# Editing a minibinder against coproporphyrinogen III oxidase

The target is a protein from Bacillota annotated as coproporphyrinogen III oxidase, and the sequence here may be a single domain of it. Its site spans helix, strand and loop residues, mixing aromatic rings with acidic and polar side chains. The binder is a helical miniprotein of 82 residues.

Target sequence: MALKHEFSIVDKSYRGYEIFENMETILISDDIILYIKDSLEWINTIWNGNSINKGINYYGYSIIENKQIFKLIKIIEAWKCLFSLATEDFYLTGCFCIHDESYEKLFLKKNKLLIELESLIFLCKKAIKKDKNILHRGI

Starting binder: SLAREVERAFVEVLDLSPENQELLAPFLKARRRARRQGGAGDAEIARRYIEREEPYLSPEQKRLAEEFEPLAAELEALRAQQ

Predicted starting complex, target first:
């Protein structure tokens, strides 16, 4: 289960896809992003360099502008609070799989999930402090 | 890296706008599942989607999937050289 989304701090003028070694970057599990994806639609982002859409571009890339980062932090903090109530190991319900006639079960370790959410909050707060944006790269 | 440049061209050529993502939703779900489980690559998934769903695909869905398949194959070949 190594499928990850990448989040990097970028200058406000940055319009590229690439993540260079000097860019501050964190990884978030796709299981987490997929589960919370509907709540991410409450912010707007710039998809593929120039079109504004709701949420993150799950299959492409998106720029989260500085002003949207404030709301993103609040959304992720709310999820962190909710997940802190979970057991040490737990499952989330993923996508329905027609072939199996069942839902995916997404196995998660609470401590690892909370660390990932904290890393995203920390990155977001740093981007705000530096007056920069966040580049998200999907799967 | 070179894989990231091909990936950028991939996204730019396919124009994965909300409309195109909705048109290709079954393919994109199958791709995600395969990548998560370490199964078939993107090119194979595209071929299966075209073959299996062909009678039900709109001309636009078929065109997009057929444009995607060779780019996916190229990306997979470049990654295999690493």
């Amino acid at each position: 289960m190594a499928l990850k989304h990448e989040f990097s701090i970028v200058d406000k003028s940055y319009r590229g896809y690439e993540i260079f070694e000097n860019m501050e970057t964190i990884l978030i599990s796709d299981d987490i992003i997929l589960y919370i994806k509907d709540s991410l639609e409450w912010i707007n982002t710039i998809w593929n360099g120039n079109s504004i859409n709701k949420g993150i571009n799950y299959y492409g890339y998106s720029i989260i502008e500085n002003k949207q980062i404030f709301k993103l932090i609040k959304i992720i903090e709310a999820w962190k609070c909710l997940f802190s109530l979970a057991t040490e190991d737990f499952y989330l319900t993923g996508c329905f799989c027609i072939h199996d006639e069942s839902y995916e079960k997404l196995f998660l370790k609470k401590n690892k999930l909370l660390i990932e959410l904290e890393s995203l909050i920390f990155l977001c707060k740093k981007a705000i402090k530096k007056d920069k944006n966040i580049l998200h790269r999907g799967i | 890296s070179l894989a990231r440049e091909v990936e950028r061209a991939f996204v730019e050529v396919l124009d994965l706008s909300p409309e195109n993502q909705e048109l290709l939703a079954p393919f994109l779900k199958a791709r995600r599942r395969a990548r998560r489980q370490g199964g078939a690559g993107d090119a194979e998934i595209a071929r299966r989607y075209i073959e299996r769903e062909e009678p039900y695909l709109s001309p636009e869905q078929k065109r997009l999937a057929e444009e995607f398949e060779p780019l996916a194959a190229e990306l997979e070949a470049l990654r295999a050289q690493q």

None of these binders has been made or tested; all structures and binding effects are predictions. Each candidate edits the current lead, initially the starting binder, and is compared with it. Edited positions always belong to the binder.

## 1. R32E

R32, on the binder's second helix, forms salt bridges with target D30 and E104 and packs against target Y58 and I139. Should we expect R32E to boost binding?

No, a steep decline is predicted. The candidate has no reliable bound arrangement, probably because glutamate puts negative charge beside the acids that arginine complemented.

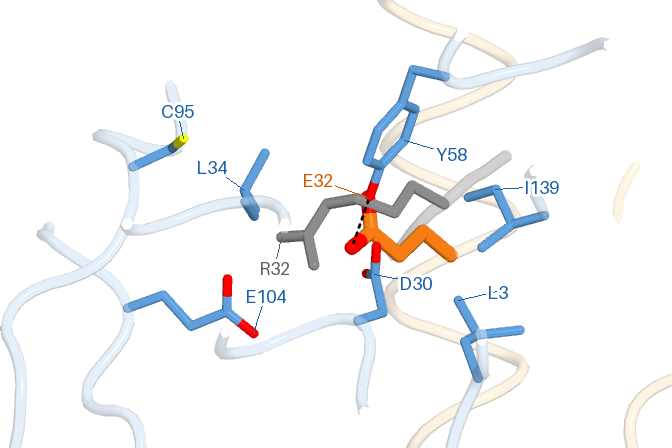
R32E near target D30, Y58, E104 and I139, with the old side chain gray, the new one orange and target residues blue. Each close-up shows one of several predicted models, with close polar atoms joined by dashes; a bond that most other predictions lack is treated as absent in the text.

## 2. R31F+R32Y

Beside R32 and its salt bridges, binder R31 only grazes target Y59 and I139. Would R31F+R32Y tighten or loosen the predicted grip?

Loosen it greatly. No convincing complex emerges. Aromatic rings can offer packing but cannot replace a positive charge, a plausible explanation, although this pair does not separate the edits' effects.

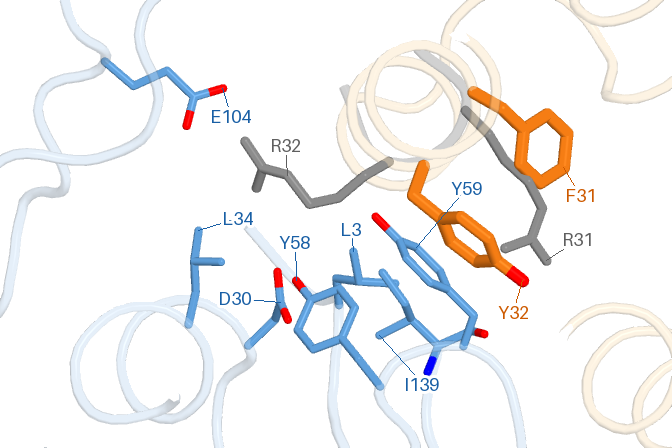
R31F+R32Y laid onto the earlier design's pose, near target D30, Y59, E104 and I139.

## 3. L16F+L28R

Binder L16, in the loop after the first helix, brushes target W47, N48, N57 and Y59. L28, on the second helix, packs against that same Y59. Would L16F+L28R count as affinity maturation?

No, predicted affinity erodes sharply, and the binder's placement becomes uncertain. Phenylalanine may crowd the loop, or arginine may be a poor substitute for leucine's nonpolar contact.

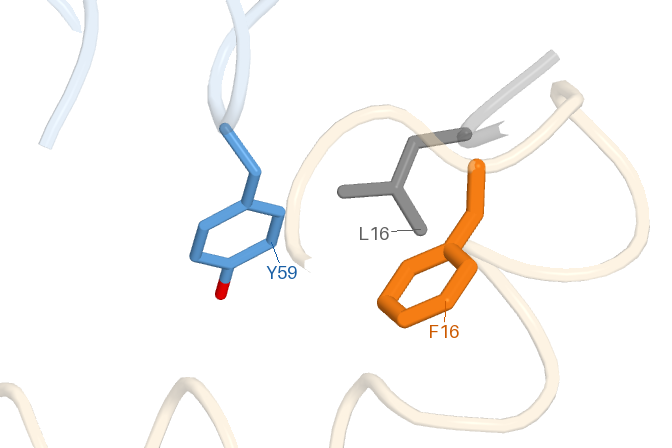
The L16F edit, with target Y59.

## 4. E5K+R32M

E5, on the binder's first helix, has no lasting target contact, while R32 pairs with target D30 and E104. Is E5K+R32M a downgrade from the current lead?

Yes, a large one in the prediction, with no dependable docking. Methionine is long and flexible like arginine but uncharged, so lost salt bridges are the likely cause. A contribution from E5K cannot be excluded.

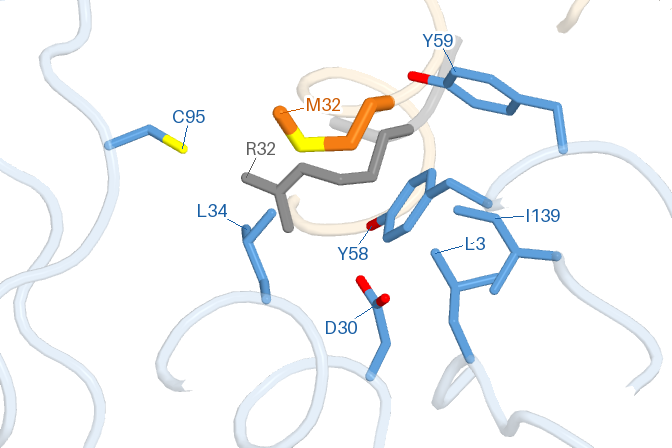
The R32M edit, near target D30, L34, Y58 and I139.

## 5. D15G+N20R+K62R+E74R

Binder D15 sits in the loop, N20 on the second helix, and K62 and E74 on the fourth. None touches the target steadily. How would D15G+N20R+K62R+E74R affect complex formation?

It is predicted to be favored, and this candidate becomes the current lead. The G15 backbone hydrogen-bonds to target N48, while the new arginines make no steady contact. Glycine may let the loop bend toward the target, and added positive charge may suit the acidic site, but no single edit can take the credit.

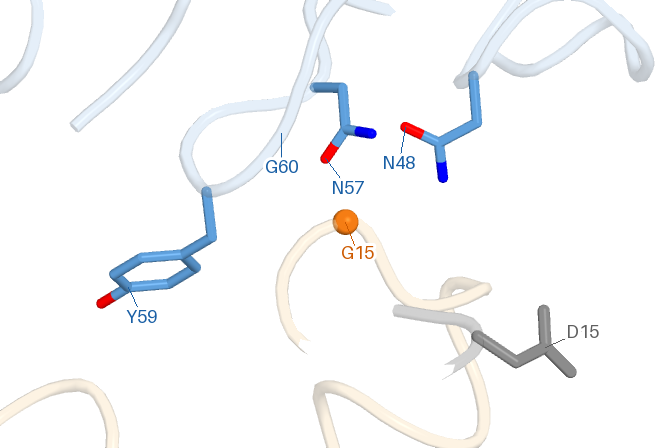
D15G near target N48, N57, Y59 and G60, with the old binder laid onto the new pose.

## 6. K29H

K29, on the binder's second helix, makes only glancing contact with target Y59. Is K29H likely to strengthen binding?

No, expect essentially no change, so the lead stays. Histidine skims Y59 just as lysine does, suggesting that this position contributes little.

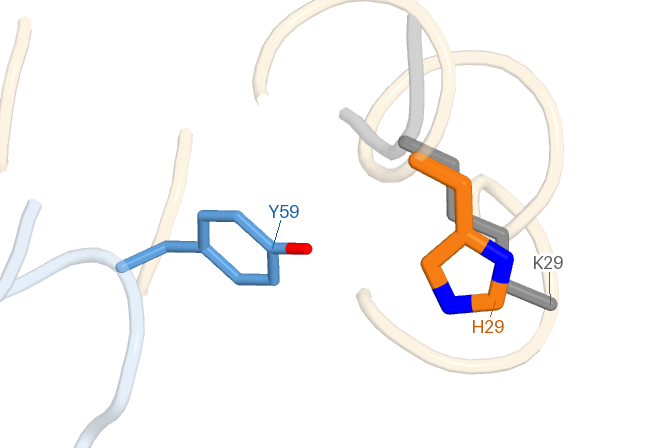
The K29H edit, beside target Y59.

## 7. R4I+R31L+R32S+R36F

In the current lead, first-helix R4 packs and forms a salt bridge with target E18. On the second helix, R31 hydrogen-bonds to the backbone of target I139, R32 pairs with target D30 and E104, and R36 with target D31. Would R4I+R31L+R32S+R36F make the grip tighter or looser?

Far looser, by prediction, with no well-defined complex. All the replacements are uncharged, which probably leaves the target's acids without partners. Each edit's share is unknown.

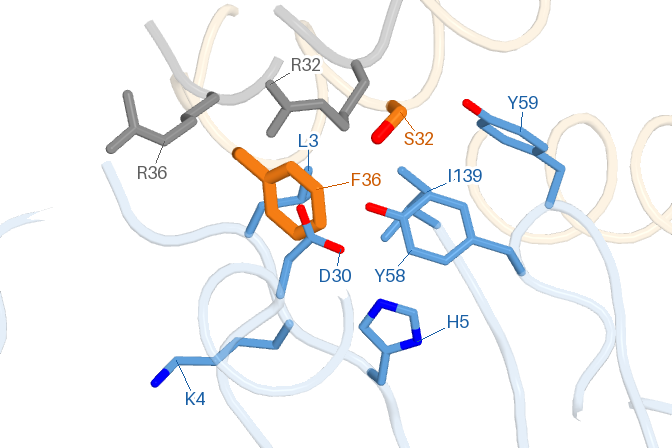
R32S+R36F laid onto the earlier design's pose, near target L3, D30, Y58 and I139.

## 8. E7Y

E7, on the binder's first helix, rests against target Y17. Would E7Y mature affinity?

No, predicted affinity stays about flat, and the edit is not kept. Tyrosine packs against target Y17 and R137, but binder V11 loses its contact with Y17, and binder R31 its hydrogen bond to target I139. The gain and losses may cancel.

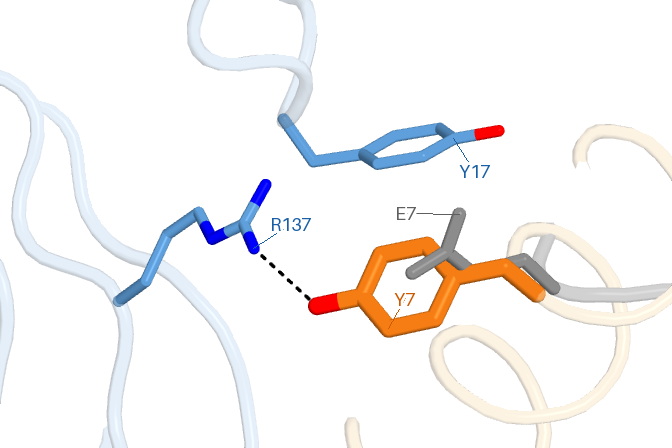
The E7Y edit, with target Y17 and R137.

## 9. R32Y

Binder R32 still combines salt bridges to target D30 and E104 with packing on target Y58 and I139. Should R32Y alone be considered a downgrade?

Yes, a severe one is predicted, and no credible binding mode remains. In this lead, the tyrosine needs no help from R31F to do the damage. Its neutral ring apparently cannot stand in for arginine's charge and reach.

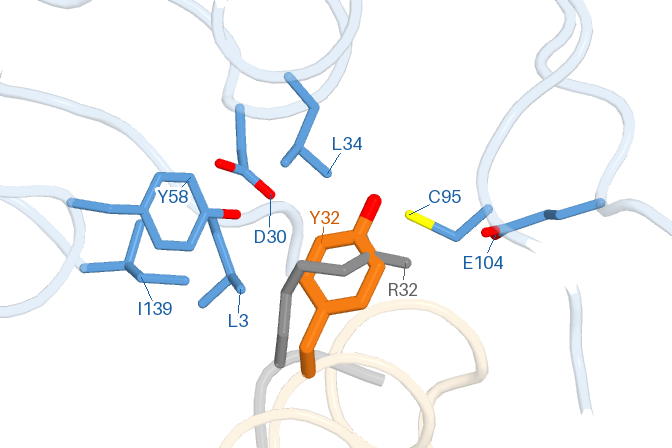
The R32Y edit, near target D30, Y58, E104 and I139.

## 10. L28Y

Binder L28 lies against the ring of target Y59. What would L28Y do to complex formation?

It is predicted to be strongly disfavored, and the binder finds no settled position. Aromatic rings often pack well together, but this spot may suit leucine's size and nonpolar shape too closely to accept a bulkier, more polar group.

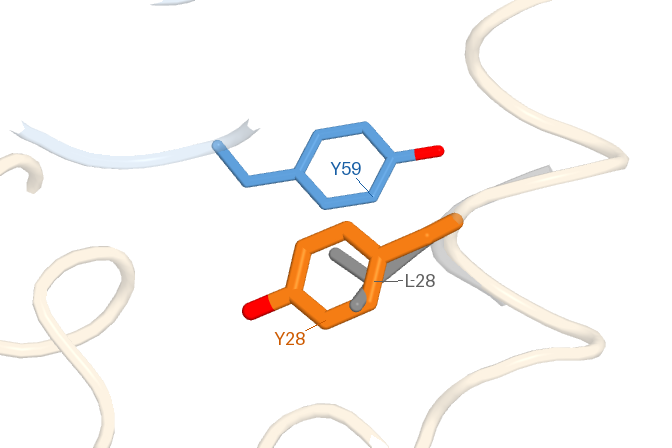
The L28Y edit, beside target Y59.

## 11. A65L

A65, on the binder's fourth helix, has no regular contact with the target. Should we expect a boost from A65L?

Yes, a boost is predicted, and A65L joins the current lead. Leucine makes no steady target contact either, so the contacts do not explain the gain. Better packing within the binder is one possibility.

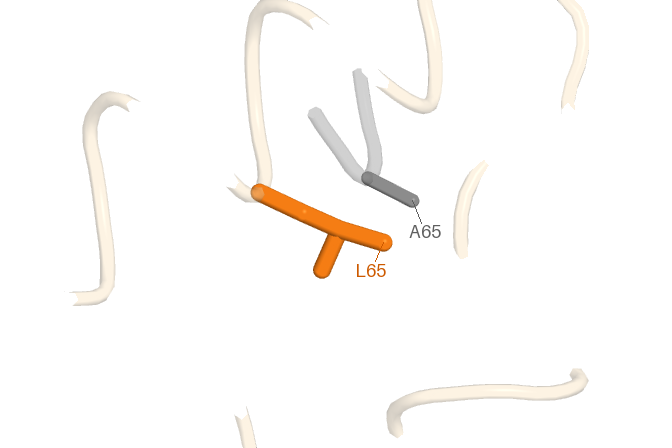
The A65L edit, with no target residue close enough to draw.

## 12. A3G+L28T

Binder A3, on the first helix, makes no sustained target contact, while L28 packs against target Y59. Would A3G+L28T tighten or loosen the hold?

The predicted hold loosens greatly. T28 still meets Y59, but binder R31 loses its hydrogen bond to target I139, and R32 its packing there. Binder R35 gains a hydrogen bond to the backbone of target M1, while R36 gains a salt bridge with target E104 and packing on L106.

These changes suggest a shifted second helix, and show that new contacts need not mean improvement. Threonine may fill leucine's place poorly, and both new residues tend to weaken helices.

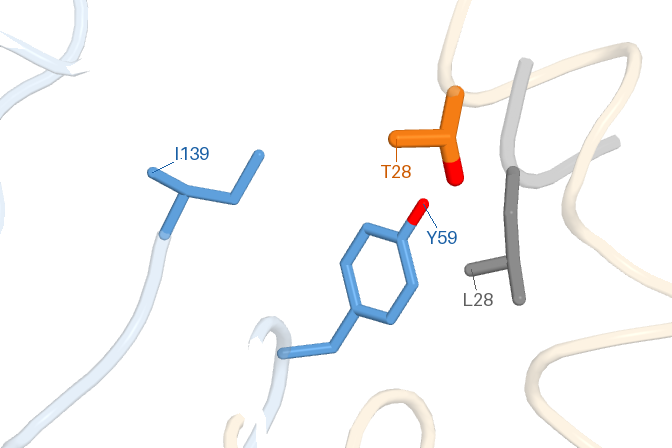
The L28T edit, with target Y59 and I139.

## 13. L16P

In the current lead, the binder's loop residue L16 lightly touches target W47, N48 and N57. Is L16P an affinity-maturing edit?

Yes, predicted affinity rises, and the edit is carried forward. Proline only brushes target W47, N48 and S51, so direct contact explains little. Its ring restricts the backbone and may hold the loop in a useful shape, something neither leucine nor phenylalanine enforces.

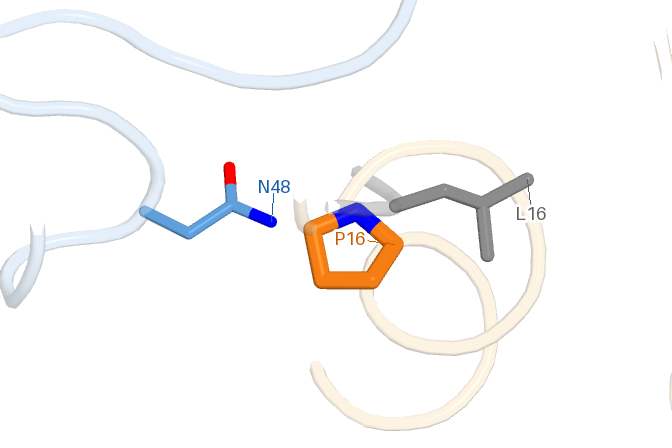
The L16P edit, near target N48.

## 14. L14M+R31I+R32M+R36M

L14, at the end of the binder's first helix, grazes target Y59. R31 hydrogen-bonds to target I139, R32 pairs with target D30 and E104, and R36 with target D31. Would L14M+R31I+R32M+R36M be a step down?

Yes, a long way down in predicted binding, with no trustworthy placement. Nonpolar side chains cannot reproduce those polar interactions. That probably explains the result, though the edits are not separated.

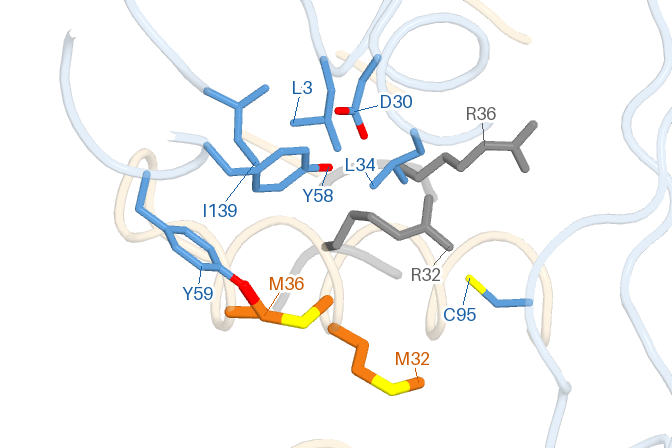
R32M+R36M, near target L3, D30, Y58 and I139.

## 15. F10M+E54G

Binder F10, on the first helix, and E54, on the third, both lack steady target contacts. How would complex formation respond to F10M+E54G?

It is predicted to be favored, and both edits enter the current lead. Neither new residue engages the target steadily. Elsewhere, binder R32 gains packing on target L34, while G15 loses its hydrogen bond to target N48. A small rearrangement of the binder may be responsible, but which edit helps is unresolved.

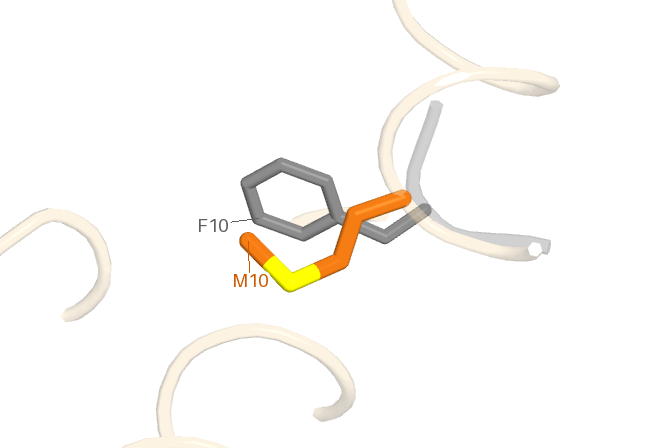
The F10M edit, with no target residue near enough to draw.

## 16. E12K

E12, on the binder's first helix, hydrogen-bonds to target N48. Can we expect E12K to boost binding?

No, a decline is predicted, and the lead stands. Lysine makes no steady contact, although the G15 backbone regains its bond to N48. Glutamate can accept a hydrogen bond from asparagine and lysine cannot, which may explain the loss.

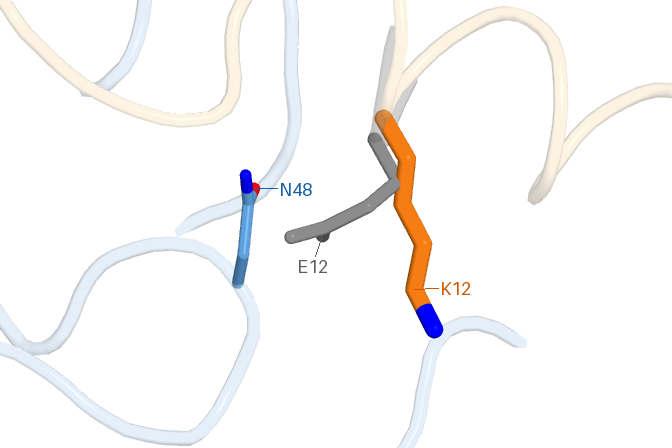
The E12K edit, near target N48.

## The resulting design

Candidate 15 is the best overall, carrying F10M+D15G+L16P+N20R+E54G+K62R+A65L+E74R. It is predicted to bind far better than the starting binder, with a confidently modelled interface.

Final binder: SLAREVERAMVEVLGPSPERQELLAPFLKARRRARRQGGAGDAEIARRYIEREGPYLSPEQRRLLEEFEPLAARLEALRAQQ

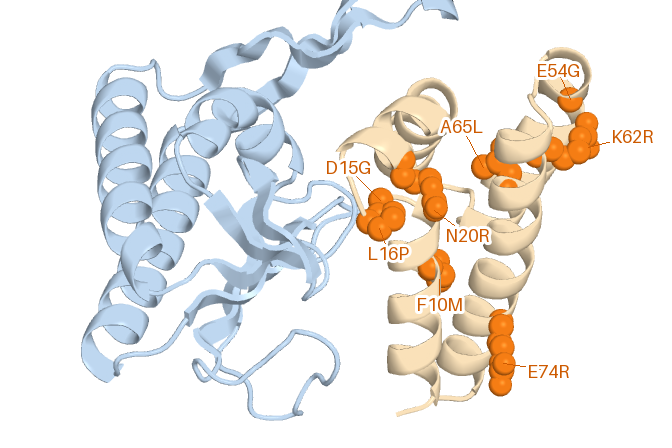
The final complex, with the target pale blue, the binder pale orange and side chains that differ from the start as orange spheres.

## What this target wants

The predictions favor arginines along the binder's second helix. R32 has the clearest support, pairing with target D30 and E104 while packing on L34, Y58 and I139. Around it, binder R36 pairs with target D31, R31 bonds to the I139 backbone, R33 packs on C97, and R35 on L3 and I139. Binder position 28 appears to need a medium-sized nonpolar side chain, such as leucine, against target Y59.

Nearer the loop, the modelled interface favors a hydrogen-bond acceptor at binder position 12 for target N48. Binder P18 and Q21 pack on target W47, while Q21 and the G15 backbone bond to target N57. On the first helix, E7 pairs with target R137, R8 packs on Y17 and Y61, and V11 on G60 and Y61. These contacts are mostly not tested individually.

The predicted gains come from positions with little direct contact, including proline at 16 and leucine at 65, while positions 7 and 29 tolerate the edits tried. The predictions argue against acidic or neutral replacements for R32, wholesale removal of the interface arginines, bulky or polar residues at 28, and lysine at 12.